# Nanobody variants against an actinomycete HxlR-type helix-turn-helix protein

The surface covered by the nanobody was a mostly helical face of an HTH hxlR-type domain-containing protein from Actinomycetes. Two stretches of the target, far apart in sequence, came together there, presenting a tryptophan and several aliphatic side chains among charged and polar neighbors.

Target sequence: MTRSRAQDPNLCGVTAAIAVIDGKWKSILLWLLESGPRRPGELRRQLPGLTEKVLTQTLREMEADGLVHREVYDVLPLRTEYSLTGFGRELSEALAPLSDWGHRRLEKLAASQPVS

Starting nanobody: QVQLQESGGGLVQPGGSLRLSCAASGFTFSDNLMYWVRQAPEKGLEWVSTIISKTGYSYYKDSVKGRFTVSRDNAKNTLYLQMNSLKPEDAAQYYCAKPKGSWPIPELVTEEFIYRGQGTQVTVSS

Computed backbone of the complex, before any changes:
Amino acid sequence: MTRSRAQDPNLCGVTAAIAVIDGKWKSILLWLLESGPRRPGELRRQLPGLTEKVLTQTLREMEADGLVHREVYDVLPLRTEYSLTGFGRELSEALAPLSDWGHRRLEKLAASQPVS
Amino acid sequence: QVQLQESGGGLVQPGGSLRLSCAASGFTFSDNLMYWVRQAPEKGLEWVSTIISKTGYSYYKDSVKGRFTVSRDNAKNTLYLQMNSLKPEDAAQYYCAKPKGSWPIPELVTEEFIYRGQGTQVTVSS
Repeated sequence: MTRSRAQDPNLCGVTAAIAVIDGKWKSILLWLLESGPRRPGELRRQLPGLTEKVLTQTLREMEADGLVHREVYDVLPLRTEYSLTGFGRELSEALAPLSDWGHRRLEKLAASQPVS
Repeated sequence: QVQLQESGGGLVQPGGSLRLSCAASGFTFSDNLMYWVRQAPEKGLEWVSTIISKTGYSYYKDSVKGRFTVSRDNAKNTLYLQMNSLKPEDAAQYYCAKPKGSWPIPELVTEEFIYRGQGTQVTVSS
């Protein structure tokens, strides 16, 4: 009678958030877009090792998740820009405490460095 | 409206010390991580150090580790850099910086991703 919820969207908010930023590039793309709209070429120049194919696929996934907005300007040559949505900006801001924790972990891994 | 004003630069002999200060306004200083970055003539901006807002933990570019100490006084909205054992390669314009993103990425310190002040010049003469 009742549908199994095990096959539906994640019920844990942390798990759901991690799922939309998994992979190598999504969190840093959020960060880059916090400074304003960017063309795909501007994003690639900041991220060595990011191919055009991977960038395009990654941005499409982020758009589908409601994190970024794609704007196409009707000019020659055709100009495409990406920007954060309000929802995407909220997610990027939510990463700051996690980043603080991560930096503290990196200090612990250094072991030979004084902590605080 | 972020405003950052660096001071304390000057001329020093190799092995000498300087203490830089940065007055911050236009944002909640105590909630924000801060950088020191520097720029030598005809070079790009180079990350020097980060200090994290909540814990005060700091970390440094390898070449300055053990010689430079970043600190902050949140009551005075002021960031400091104590520079000891200065070397000629440390000569640069030094900037206090706030990343535009919500968390630090030291590898991305180009002008489009930070707020910075006018800088203060550090000169190390042999």

All structures and changes in binding described here were predicted by computation, and none was measured. Residues are numbered sequentially along each chain, not by an antibody scheme. A script chose the edits, and each variant was made from and compared with the best design up to that point, called the parent.

## 1. K100E

K100E, in CDR3, was expected to reduce affinity sharply. The binder's Lys100 had rested against target Ser35, and with glutamate there the complex could not be modelled with confidence. The edit shortened the side chain and reversed its charge. Repulsion from target Glu34, next to Ser35, was a plausible cause, though there was no reliable structure to support it.

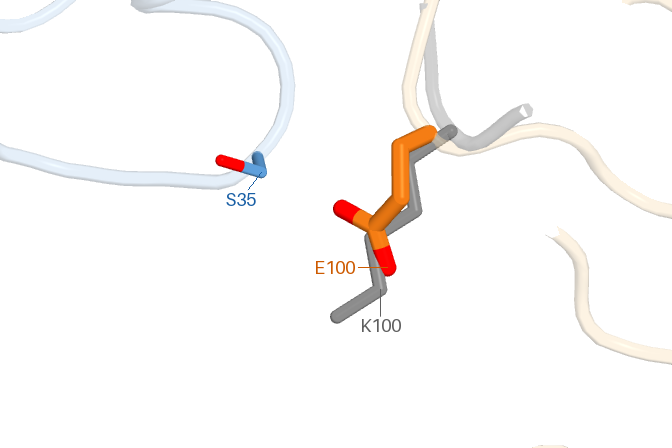
K100E beside target Ser35, with the old side chain in gray, the new one in orange and the target in blue. Each close-up shows one of several predicted models, with close polar atoms joined by dashes; the description keeps to bonds found in a majority of the models.

## 2. G101V

A large reduction in affinity was predicted for G101V. Gly101, in the binder's CDR3, had only grazed target Trp31 and Glu34, yet the valine variant had no dependable binding mode. Glycine fits tight spaces and allows backbone angles that a branched residue resists, so its value probably lay in the shape it permitted the loop to take.

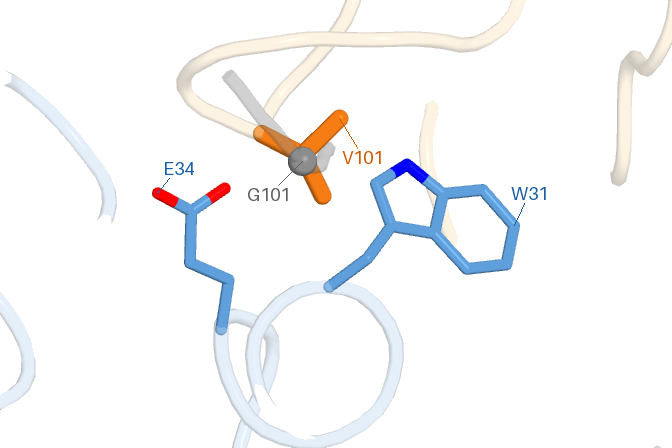
G101V with target Trp31 and Glu34.

## 3. I105F

I105F was expected to enhance affinity, and this variant became the parent. The CDR3 isoleucine had lain against target Ile28 and Trp31, and phenylalanine kept the same partners. Its broader, aromatic side chain may have covered this hydrophobic patch more fully. Elsewhere in the loop, Ser102 came to rest on target Glu93, while Leu108 lost touch with target Ile28.

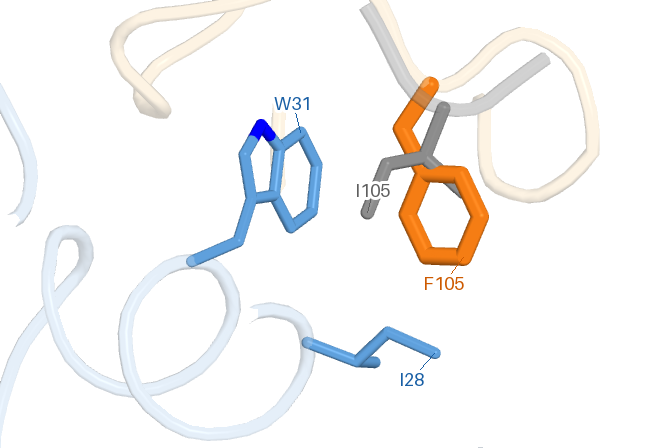
I105F with target Ile28 and Trp31.

## 4. P104L

With P104L, predicted affinity fell steeply. In the parent, Pro104 of CDR3 made only glancing contact with target Ser99, and the leucine variant could not be placed reliably on the target. So light a contact did not explain the loss. Proline restricts the backbone, and it may have held the binder's flanking Trp103 and Phe105 in position.

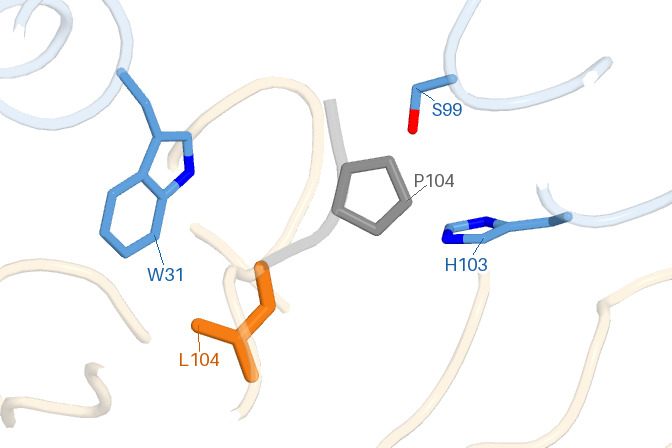
P104L with target Trp31, Ser99 and His103.

## 5. S102R

S102R was expected to reduce affinity greatly. Ser102 of CDR3 had hydrogen-bonded to target Glu34 through both its backbone and its hydroxyl, and had leaned on target Glu93. Arginine might seem a natural partner for those glutamates, but no convincing complex emerged. The long side chain probably could not fit where serine had made its short-range bond.

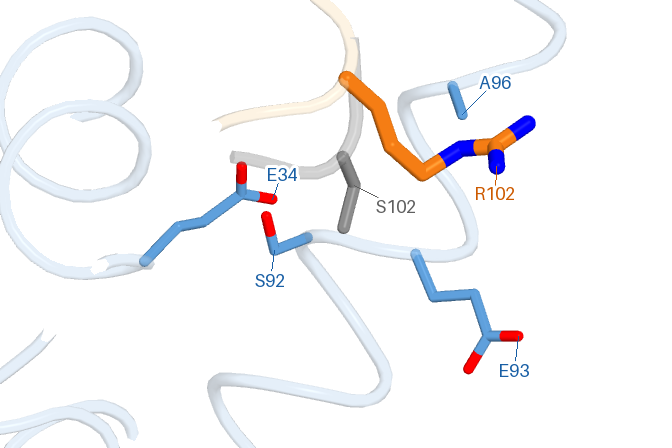
S102R among target Glu34, Ser92, Glu93 and Ala96.

## 6. Y59A/S102L

Together, Y59A/S102L brought a severe drop in expected affinity. The binder's Tyr59, in CDR2, had lain against target His103, and its Ser102 had bonded to target Glu34. The variant yielded no trustworthy arrangement of the two proteins. Alanine removed an aromatic surface, while leucine replaced a small hydrogen-bonding group with nonpolar bulk. Either could have done harm, and their shares could not be separated.

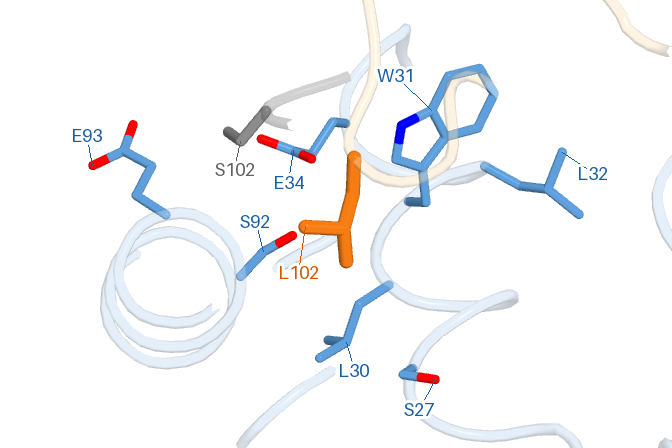
S102L, laid onto the parent's pose, with surrounding target residues including Trp31, Glu34, Ser92 and Glu93.

## 7. G101A

G101A was predicted to reduce affinity by a wide margin. The light contact of the binder's Gly101 with target Trp31 and Glu34 again gave way to an uncertain binding mode. Alanine adds only a methyl group, so valine's branching could not have been the whole problem in variant 2. The position appeared to need glycine, for lack of room or for its backbone freedom.

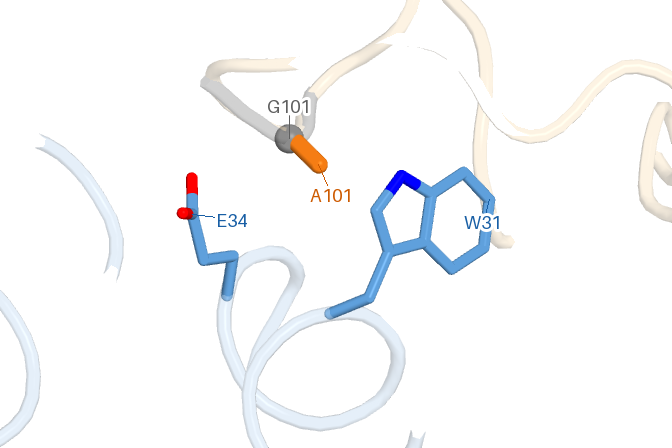
G101A with target Trp31 and Glu34.

## 8. S102Y

Much lower affinity was expected from S102Y. The binder's serine had engaged target Glu34 and Glu93, whereas the tyrosine variant found no well-defined position on the target. Tyrosine retains a hydroxyl but carries it at the far end of a rigid ring. Along with the arginine result, this suggested that polarity could not make up for excess size here.

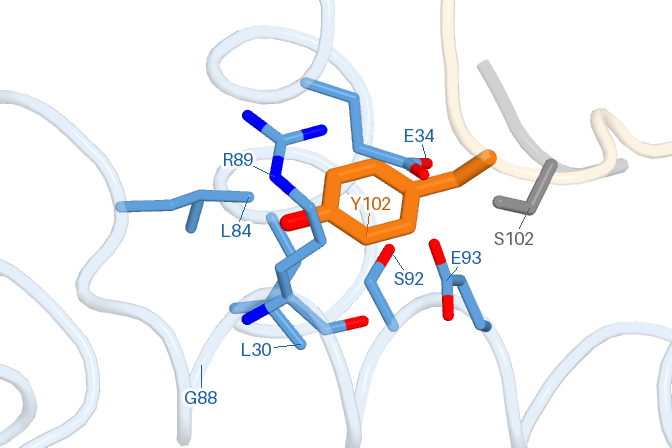
S102Y, superimposed on the parent's pose, with target residues including Leu30, Glu34, Arg89, Ser92 and Glu93.

## 9. L33Y

L33Y, in CDR1, was expected to enhance affinity and was carried forward alongside I105F. The binder's Leu33 had made no consistent contact with the target. Tyrosine reached target Ala96 and Asp100, lying against both and hydrogen-bonding to the Ala96 backbone and to Asp100. Its length and polar tip seemed to turn an idle position into an anchor on that helix. The binder's Phe113 lost its contact with target Ser35, apparently an affordable cost.

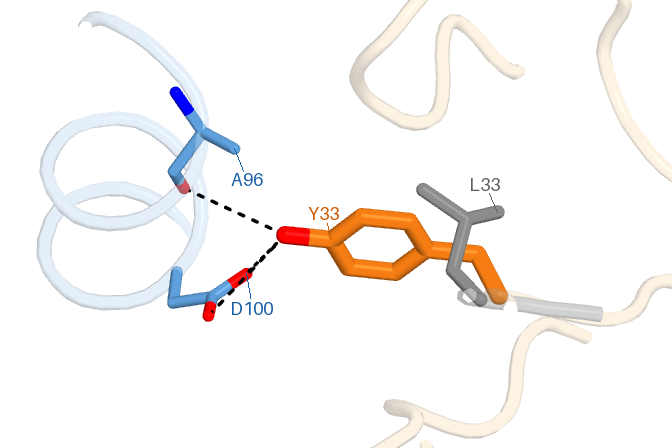
L33Y with target Ala96 and Asp100.

## 10. W103Y

For W103Y, the prediction was a large reduction in affinity. Trp103 of CDR3 had nestled among target Ser27, Trp31, Leu95, Ala96 and Ser99, with a backbone hydrogen bond to Trp31. Tyrosine kept that bond and added one to the Ser27 backbone, but no longer packed against Ser27 or Ala96.

Other contacts rearranged too: the binder's Tyr33 stopped resting on target Ala96, while its Ile52 and Pro104 met target His103. The larger indole probably filled the space between the two target helices in a way that a smaller ring could not, even with a new hydrogen bond.

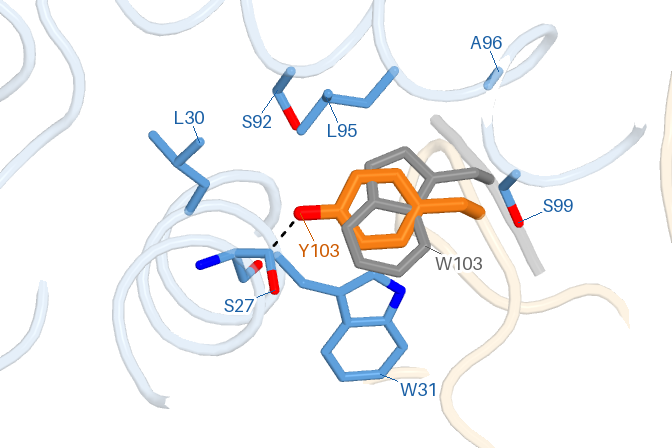
W103Y amid target residues including Ser27, Trp31, Leu95, Ala96 and Ser99.

## 11. F105I/F113R

The CDR3 pair F105I/F113R was expected to reduce affinity. Back as isoleucine, binder residue 105 touched target Trp31 but no longer Ile28. The binder's Phe113 had lain across target Trp31, Leu32, Arg38 and Gln46. Arginine instead contacted Trp31 and Ser35, bonded to the Trp31 backbone and formed a salt bridge with Glu34.

The nanobody shifted, and its Tyr33 left target Ala96 and engaged His103. Undoing the favorable edit of variant 3 probably contributed to the loss, so the effect of arginine alone remained unknown.

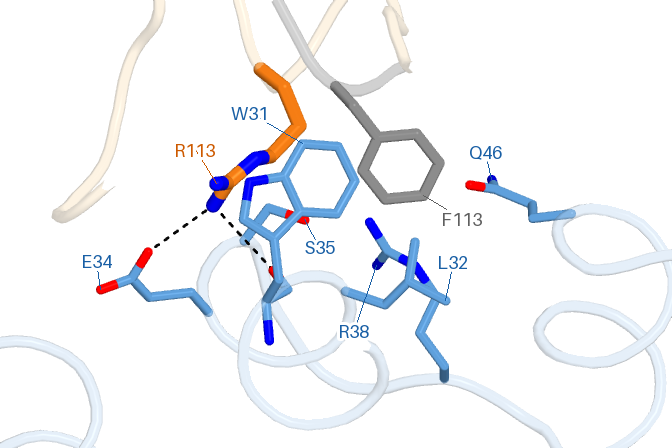
F113R with target Trp31, Leu32, Glu34, Ser35, Arg38 and Gln46.

## 12. Y33F

Expected affinity declined with Y33F. The edit removed only the hydroxyl of the binder's Tyr33, yet the hydrogen bonds and the packing with target Ala96 and Asp100 all disappeared. Farther away, binder Tyr59 lost a hydrogen bond to target His103, and binder Leu108 gained contact with target Leu32. Since neither leucine nor phenylalanine held steady contact from position 33, the hydroxyl was probably what secured the ring against the helix.

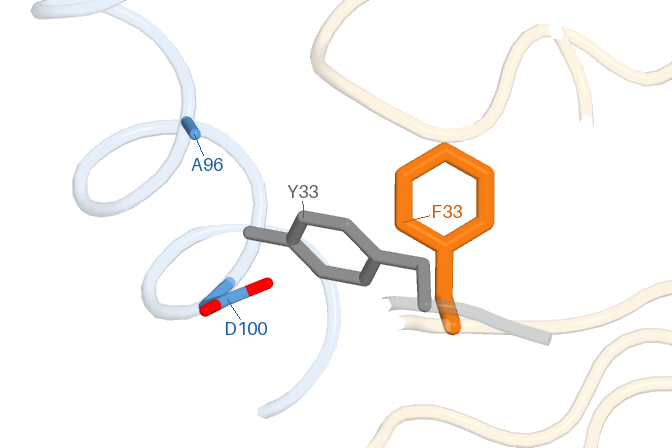
Y33F with target Ala96 and Asp100.

## 13. I52S

I52S, in CDR2, was expected to leave affinity essentially unchanged, and the parent was retained. The binder's Ile52 had merely brushed target Asp100, whereas serine hydrogen-bonded to it. Binder Tyr57 also settled against target His103 and bonded to His103 and Glu107, while binder Tyr59 lost its bond to His103. Polar groups must give up water to pair with each other, which may explain why the new bonds brought no clear gain.

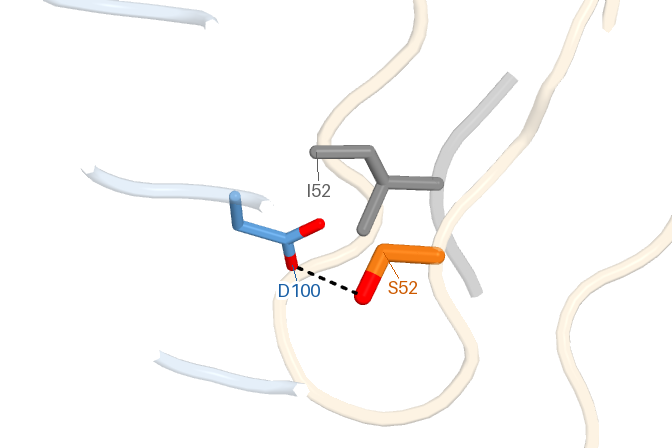
I52S beside target Asp100.

## 14. I52S/F113N

I52S/F113N was expected to enhance affinity, and both edits passed into the new parent. Binder Ser52 again bonded to target Asp100, and binder Tyr57 gained contacts with target Asp100, His103 and Glu107. In CDR3, Asn113 kept phenylalanine's contact with target Trp31, gave up Leu32 and Arg38, and hydrogen-bonded to Gln46 where the ring had only leaned on it. Some packing was lost elsewhere, including that of binder Tyr33 on target Ala96.

Because I52S alone had been neutral, the gain pointed to F113N, at least in the presence of Ser52. A small amide may have suited this partly polar edge better than a hydrophobic ring.

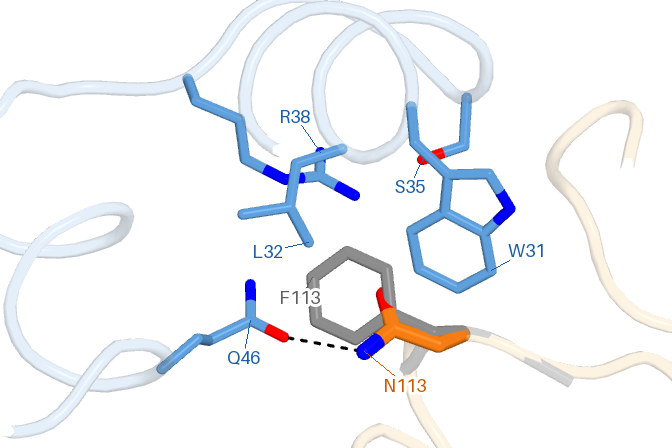
F113N with target Trp31, Leu32, Ser35, Arg38 and Gln46.

## 15. S102G

A reduction in affinity was predicted for S102G, so serine stayed. Glycine preserved the binder's backbone hydrogen bond to target Glu34 but lacked the side-chain bond. Unlike the bulky replacements, it still gave a defined complex, and its penalty was milder. Small size therefore seemed to let the loop seat itself, with the hydroxyl adding a further hold.

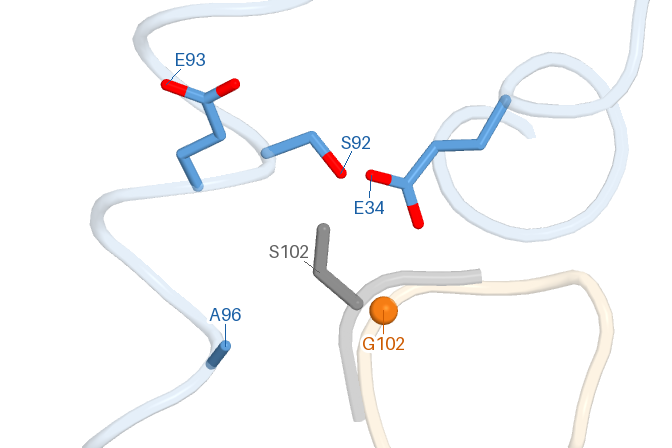
S102G among target Glu34, Ser92, Glu93 and Ala96.

## The best design and what the target favored

Variant 14 was the best design overall. It carried L33Y/I52S/I105F/F113N and was expected to have much higher affinity than the starting nanobody, with an interface that was modelled confidently.

Final nanobody: QVQLQESGGGLVQPGGSLRLSCAASGFTFSDNYMYWVRQAPEKGLEWVSTISSKTGYSYYKDSVKGRFTVSRDNAKNTLYLQMNSLKPEDAAQYYCAKPKGSWPFPELVTEENIYRGQGTQVTVSS

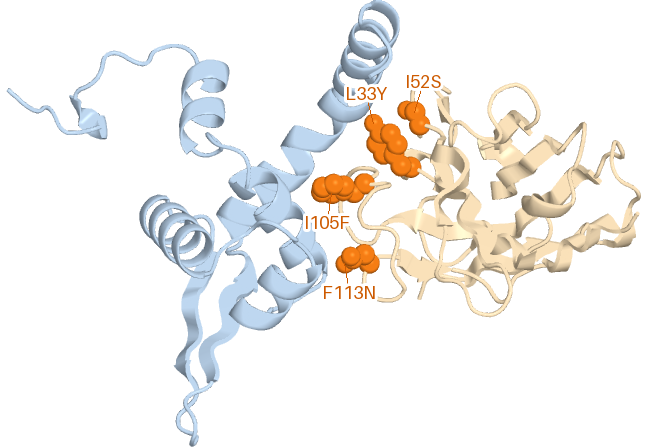
The final complex, with the target in pale blue, the binder in pale orange and the side chains that differ from the start as orange spheres.

The predictions favored a hydrophobic CDR3 core gathered around target Trp31. Binder position 103 did far better with tryptophan than with tyrosine between the helices, and position 105 did better with phenylalanine than with isoleucine over target Ile28 and Trp31. Binder Leu108, never varied, extended this cover to target Leu32 and Leu47.

Around that core, the predictions favored hydrogen-bonding side chains of suitable reach: tyrosine at 33 for target Ala96 and Asp100, serine at 102 for target Glu34, and asparagine at 113, tested only with Ser52, for target Gln46. In the final model, binder Ser52, Thr55 and Tyr57 also converged on target Asp100, and binder Glu112 formed a salt bridge with target Arg45, although no variant showed a separate benefit from these contacts.

The edits most clearly disfavored lay in binder residues 100 to 104: an acid in place of Lys100, a side chain on Gly101, bulk at 102, a smaller ring at 103 and leucine in place of Pro104. The glycine and proline made little contact with the target, yet replacing either carried a large predicted cost, so sparse contact was a poor guide to which positions were free to change.